# Mutating a minibinder against a bacterial AMIN domain-containing protein

The starting design was a 78-residue minibinder that met its target, a bacterial AMIN domain-containing protein, with one helix and one strand. All structures and binding effects described here were computed, and none was measured.

Target sequence: MMARFLGAALLCTLTLTGAQSAVAQSMEDEVKDMSWIGFQQFKEVSRVLVRTTEPVKYKVDTSKPNLVTLILENVNVPLKNNTRQLDTRFFDSPVRYIQPKVIEGPSPSVRIDIYLRRQVPFKEVQNDNVLSLDFQRQ

Starting binder: MIEPPEEVIEEMKEMAEMMYGIKKEDLVEIYDADGTYKMSAKGYLFVAIYDPEEKSWILLARSEDGDEILGAAYYDLD

The predicted pose of the binder on its target:
């Protein structure tokens, strides 16, 4: 009598464990969100700053003159606020303006075009959920 | 005169924390005679400006000393 109940409980436990593991594995490709984008002006660098819900894979494309394109892979933008152009022309900065855009596809990407008045060295750093591109001001 | 919605105020606090390492509890709300909503801490001044044509908020970080604009972010209500 009690052995049948114990067998059922063990099956439920194994099922729950397996289900949670399978769900966790299938959710590894889950789309992350870009929750914030901003611009900081320091004495020596101009920083483009992006926050995501989790660390993200990214690419940086410098193939076009005076343009640095940051591509966030498997990322969406839930708030339209974060796709609006950031006008940085008021700053004494090589960065003129920043244009985020969601690129639709099988997996969404965020393309962030950073327009420069001149080509300058820059450094990208990702620390936890924050990705920064620091452009030298000269 | 125009006070930002709570979600914009929270975004200003996020800006201060994310960009300058300022703890949200250290920010002091300021309401100037000109009616502009501000927060200050650690020598920074954060200003929320409403653009009625775009129906959006412009969030600025400024220095208290030189009236220099140090950073910007936007917050649009969709």

On the binder's first helix, Glu11, Met15, Met18 and Met19 gathered around the target's Trp36, while Glu14 formed a salt bridge with the target's Arg51. On its fifth strand, Leu70 and Ala72 made backbone hydrogen bonds with the target's Gln41 and Phe39, and residues 74 to 76 bonded to the target's Asn81. The binder's Ile69 and Ala72 rested on the target's Phe91.

In each round, a script mutated the best design so far, called the parent sequence.

## Round 1: Ala73Gly and Tyr74Glu

This pair was predicted to be harmful, and the variant could not be placed reliably. The binder's Ala73 had touched the target's Trp36, and Tyr74 had lain against its Gln85 and Leu86. Glycine tends to loosen strands, and glutamate may have put a charge near that leucine, so either could have been responsible.

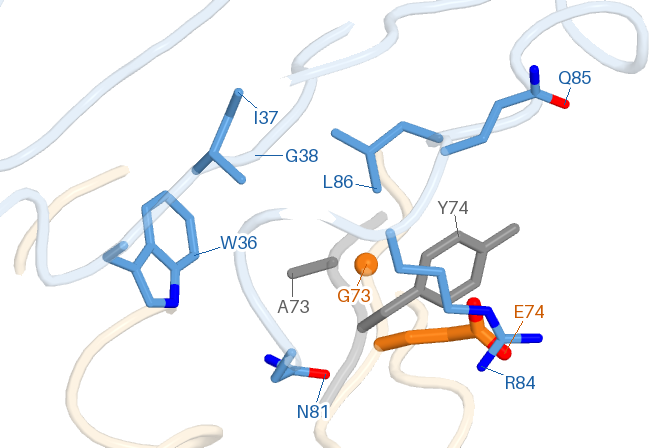
Ala73Gly and Tyr74Glu, laid onto the earlier pose near the target's Trp36 and Leu86, with old side chains gray, new ones orange and target residues blue. The close-ups each come from a single predicted structure, whose polar contacts are dashed; a bond that most other predictions lack is treated as absent in the text.

## Round 2: Ile69Pro

With proline in this loop, the binder was predicted to bind more tightly. Proline kept isoleucine's contact with the target's Phe91, and the binder's Met19 gained one with the target's Phe39. The ring may have stiffened the approach to the pairing strand while still offering a nonpolar surface. This variant became the parent sequence.

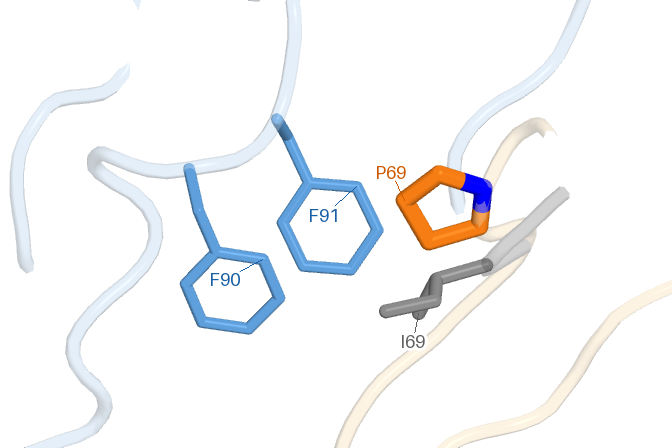
Ile69Pro beside the target's Phe90 and Phe91.

## Round 3: Met15Phe and Ala72Ser

Together these were predicted to destabilize the complex. Phe15 still touched the target's Trp36, and Ser72 kept the contacts with its Phe39 and Phe91. The binder's Met19 reached the target's Leu49, but Glu14 lost its salt bridge. The larger ring may have shifted the helix, or the hydroxyl may have suited its aromatic neighbors poorly.

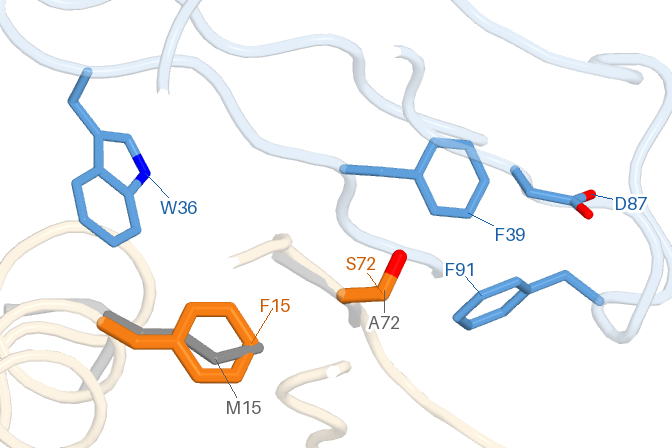
Met15Phe and Ala72Ser with the target's Trp36, Phe39 and Phe91.

## Round 4: Met19Leu and Glu54Lys

The double mutant was predicted to bind more tightly, and both mutations were kept. On the helix, Leu19 held on to the target's Trp36 and Gln40 but let go of Gly38 and Phe39. In a loop, residue 54 traded a salt bridge with the target's Arg84 for one with Asp87, despite the like charge of Arg89 nearby. The binder's Asp76 also lost its bridge to Arg84, while Asp78 gained a backbone hydrogen bond to the target's Lys80. Neither mutation could be credited alone.

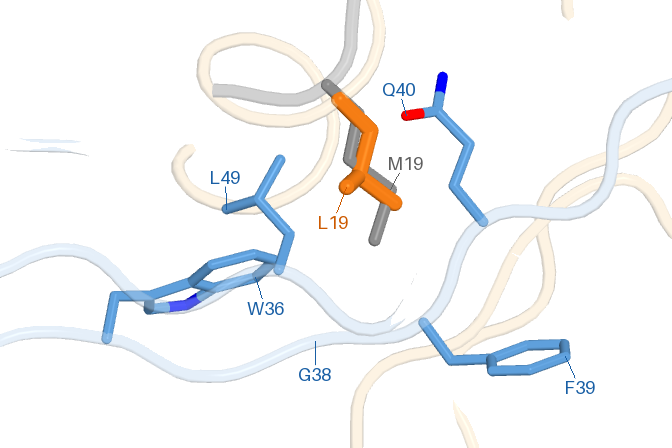
Met19Leu among the target's Trp36, Phe39, Gln40 and Leu49.

## Round 5: Leu19Arg

Predicted binding became much weaker, with no dependable pose. Leucine had nestled against the target's Trp36 and Gln40. Arginine probably forced a long, charged side chain into a site better suited to a nonpolar one.

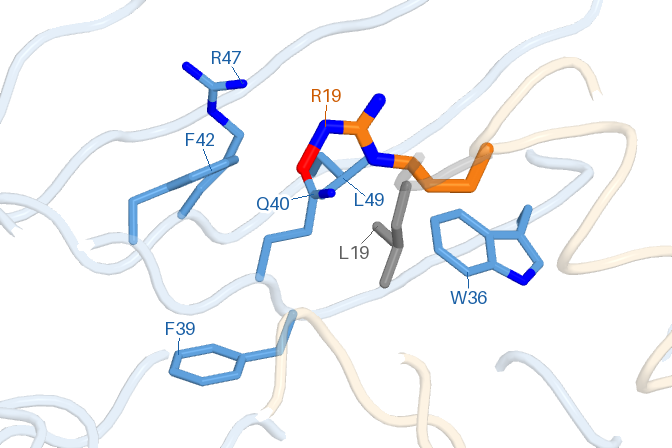
Leu19Arg near the target's Trp36, Gln40, Arg47 and Leu49.

## Round 6: Pro69Ala and Tyr74Phe

These mutations were predicted to be harmful. Ala69 only grazed the target's Phe91. Phe74 kept tyrosine's contacts with the target's Asn81 and Arg84, but lost those with Leu86 and Asp87, including a hydrogen bond to the Asp87 backbone. Thinner cover of Phe91 may have mattered, as may keeping a bulky ring without its hydrogen bond.

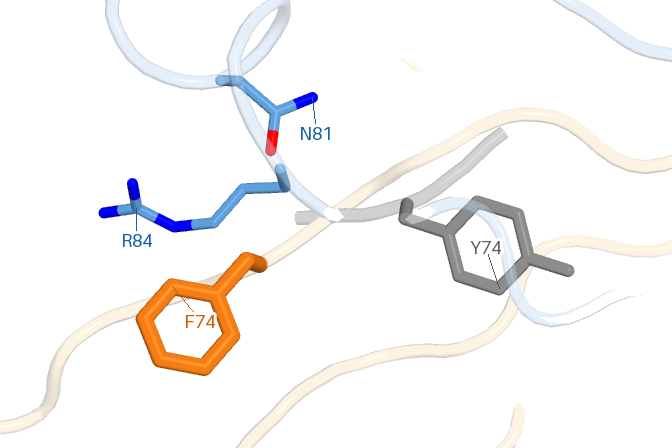
Tyr74Phe by the target's Asn81 and Arg84, with the old binder laid onto the new pose.

## Round 7: Tyr20Ser and Gly71Tyr

This pair was predicted to destabilize the complex severely, and no convincing pose emerged. The binder's Tyr20 had only brushed the target's Gln40. Gly71 lay between the two pairing residues, lightly touching the target's Phe39, Gln40, Gln41 and Phe91. A tyrosine there could have wedged the strands apart, though losing Tyr20 may also have hurt.

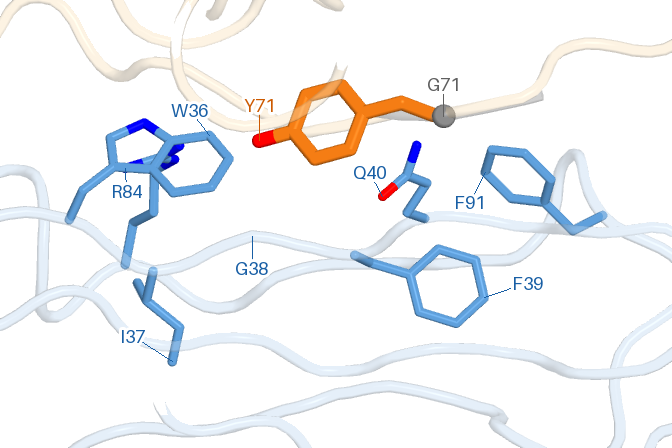
Gly71Tyr near the target's Phe39, Gln40 and Phe91.

## Round 8: Leu70Glu and Tyr74Pro

The variant was predicted to bind more weakly. Glu70 preserved the backbone pairing with the target's Gln41. Pro74 touched the target's Ile37 and Leu86 and still bonded to Asn81, but lost Arg84 and Asp87. Proline lacks an amide hydrogen and glutamate favors strands less than leucine does, so either may have strained this segment.

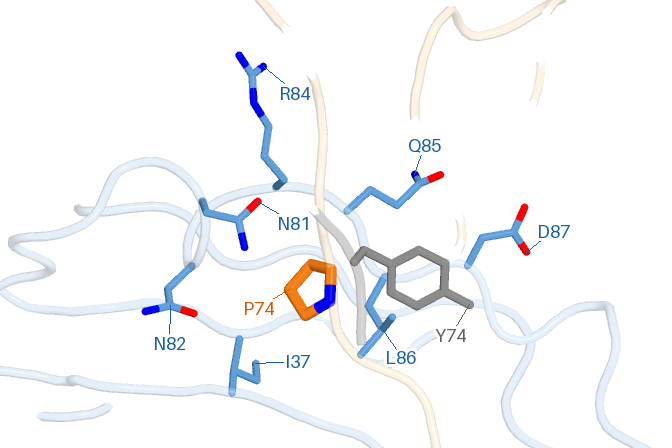
Tyr74Pro with the target's Ile37, Asn81, Arg84 and Leu86.

## Round 9: Lys54Ile and Asp78Ser

These two loop mutations were predicted to destabilize the complex. Ile54 gave up the salt bridge with the target's Asp87 and just skimmed Arg84, while Ser78 lost the backbone hydrogen bond to the target's Lys80. Shedding both polar links, and putting a greasy side chain near charged residues, could explain the result.

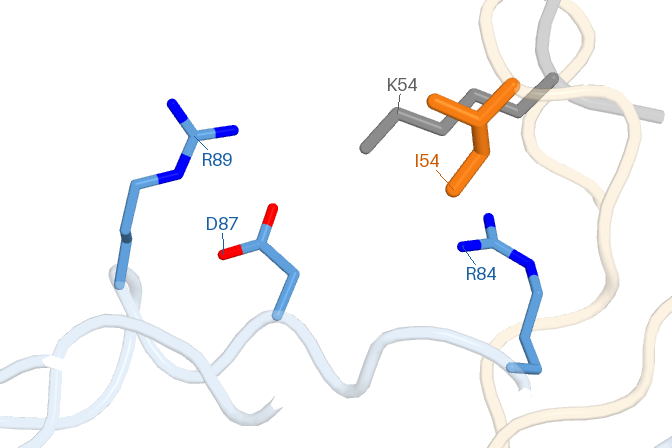
Lys54Ile near the target's Arg84, Asp87 and Arg89.

## Round 10: Leu19Pro

Proline here was predicted to be very harmful, leaving the binder's placement uncertain. Leu19 had both packed against the target's Trp36 and made a backbone hydrogen bond to its Gln40. Proline probably distorted the helix that positioned those contacts.

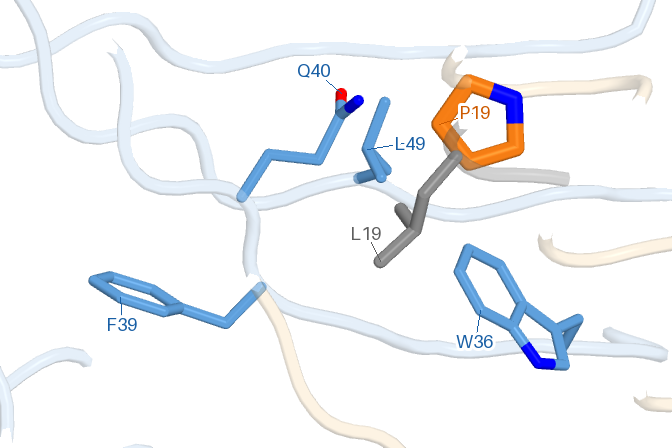
Leu19Pro beside the target's Trp36, Gln40 and Leu49.

## Round 11: Glu14Asn and Lys54His

The pair was predicted to be harmless but no improvement, so the parent sequence stayed. Neither new residue held a lasting contact: position 14 lost the target's Trp36 and Arg51, and position 54 lost its Asp87. The binder's Asp76 regained its bridge to the target's Arg84, perhaps compensating. The two lost salt bridges appeared dispensable.

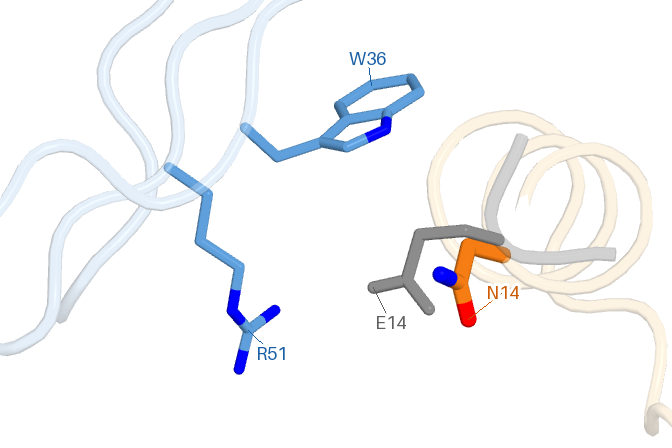
Glu14Asn near the target's Trp36 and Arg51.

## Round 12: Ala61Ser and Arg62Lys

These mutations in the fourth strand were predicted to stabilize the complex and were carried forward. Neither position touched the target consistently, before or after. The binder's Leu19 gained the target's Leu49, but so it had in some unsuccessful variants, and the contacts left the gain unexplained.

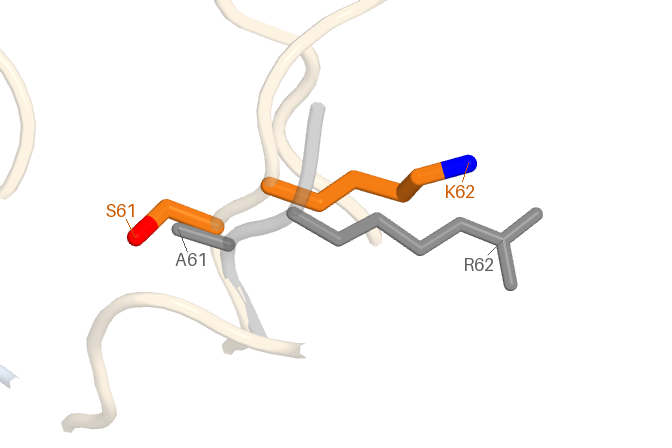
Ala61Ser and Arg62Lys, with no target residue close enough to be drawn.

## Round 13: Glu14Gln and Tyr20Leu

This variant was predicted to bind far more weakly. Gln14 exchanged the salt bridge with the target's Arg51 for contact with Trp36, and Leu20, like tyrosine, hardly met the target's Gln40. Such small changes did not account for the drop. Since that bridge had been expendable in round 11, Tyr20 may have supported the binder's fold, though it was never mutated alone.

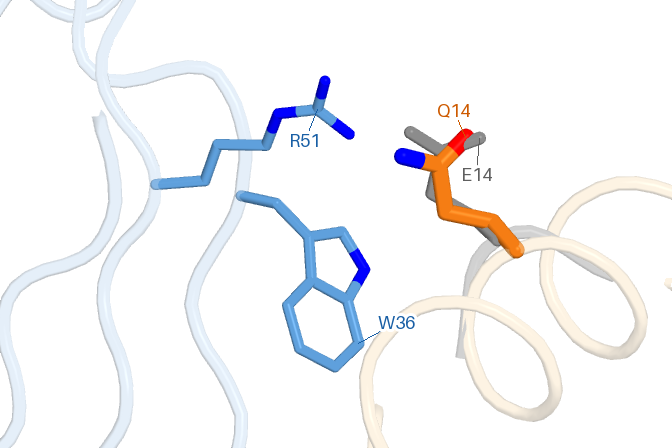
Glu14Gln beside the target's Trp36 and Arg51.

## Round 14: Leu70Gln and Tyr75Asn

Predicted binding weakened. Gln70 still paired with the target's Gln41, and Asn75 still touched its Asn81, but the binder's Tyr74 lost a backbone hydrogen bond to the target's Arg84. Replacing two largely hydrophobic side chains with polar ones may have unsettled the strand.

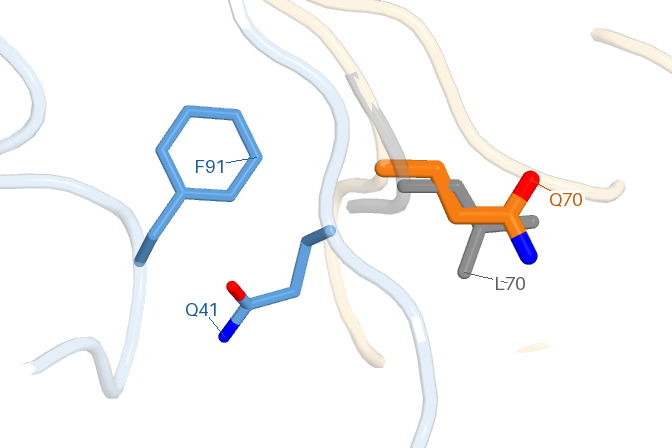
Leu70Gln with the target's Gln41 and Phe91.

## Round 15: Tyr74Ala

This single mutation was predicted to be very helpful, and it joined the parent sequence. Alanine kept the backbone hydrogen bonds to the target's Asn81 and Arg84 while dropping tyrosine's side-chain contacts with Arg84, Leu86 and Asp87. Meanwhile, the binder's Leu60 gained contact with the target's Phe91, and Ala72 with its Phe39. Removing the ring probably let the sheet settle closer, without the charge of glutamate or the backbone restriction of proline.

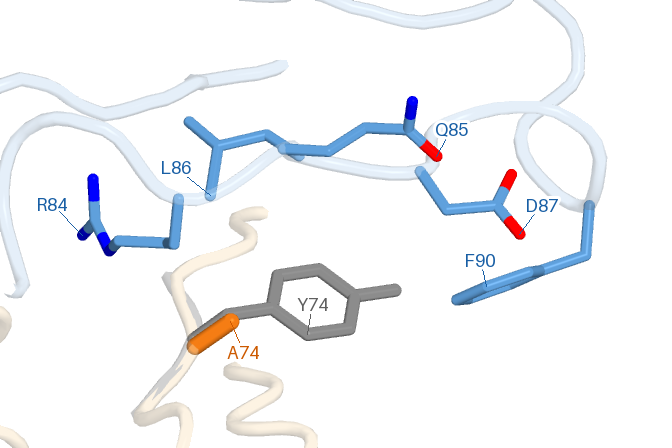
Tyr74Ala beside the target's Arg84, Leu86 and Asp87.

## Round 16: Ala73Thr and Asp78Asn

The two were predicted to destabilize the complex. Thr73 pressed on the target's Trp36, which alanine had only brushed, and Asn78 lost the backbone hydrogen bond to its Lys80. The binder's Ile58 gained the target's Phe90, but Ala72 lost its packing against Phe39. The branched threonine may have nudged the strand, or the lost bond may have mattered.

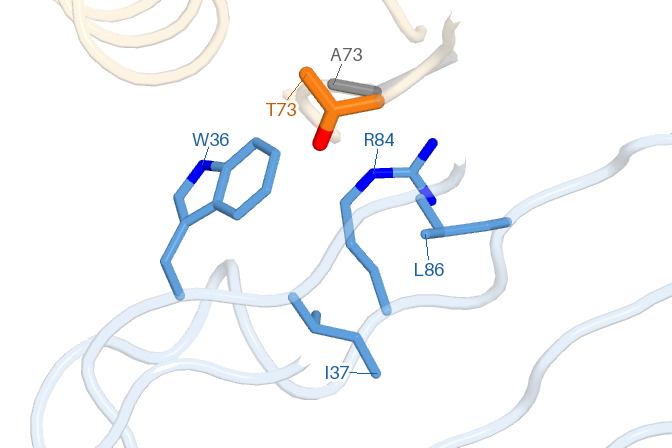
Ala73Thr among the target's Trp36, Ile37, Arg84 and Leu86.

## What this target wants from a binder

The best design came from round 15 and carried Met19Leu, Glu54Lys, Ala61Ser, Arg62Lys, Ile69Pro and Tyr74Ala. It was predicted to bind far more tightly than the start, with a confidently modelled interface.

Final binder: MIEPPEEVIEEMKEMAEMLYGIKKEDLVEIYDADGTYKMSAKGYLFVAIYDPEKKSWILLSKSEDGDEPLGAAAYDLD

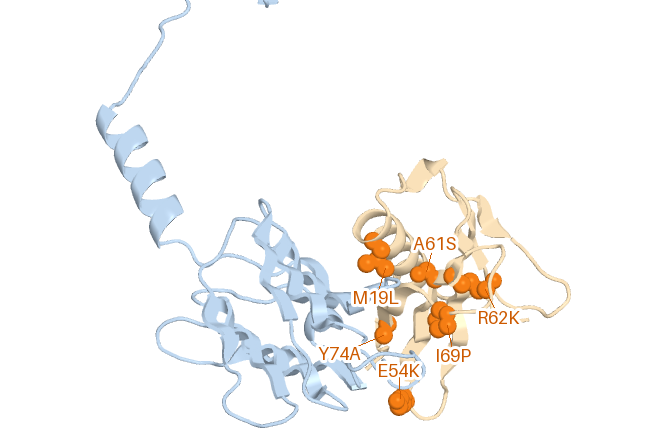
The final complex, with the target pale blue, the binder pale orange and side chains that differ from the start as orange spheres.

The predictions favored nonpolar helix side chains around the target's Trp36: the binder's Met15, Met18 and Leu19. Arginine and proline at position 19 were the clearest things to avoid.

They also favored a close-fitting strand, with the binder's Leu70 and Ala72 paired to the target's Gln41 and Phe39, and Ala74 bonded through its backbone to the target's Asn81 and Arg84. Alanine clearly beat tyrosine at 74, and the binder's Pro69, Leu60 and Ala72 gave nonpolar cover to the target's Phe91. Keeping Gly71, Ala73, Leu70, Tyr75, Tyr20 and Asp78 looked prudent, although each was only replaced alongside another mutation.

Salt bridges from binder positions 14 and 54 seemed negotiable. Overall, the predictions favored preserving backbone hydrogen bonds and aromatic packing while keeping bulky side chains out of the strand's central stretch.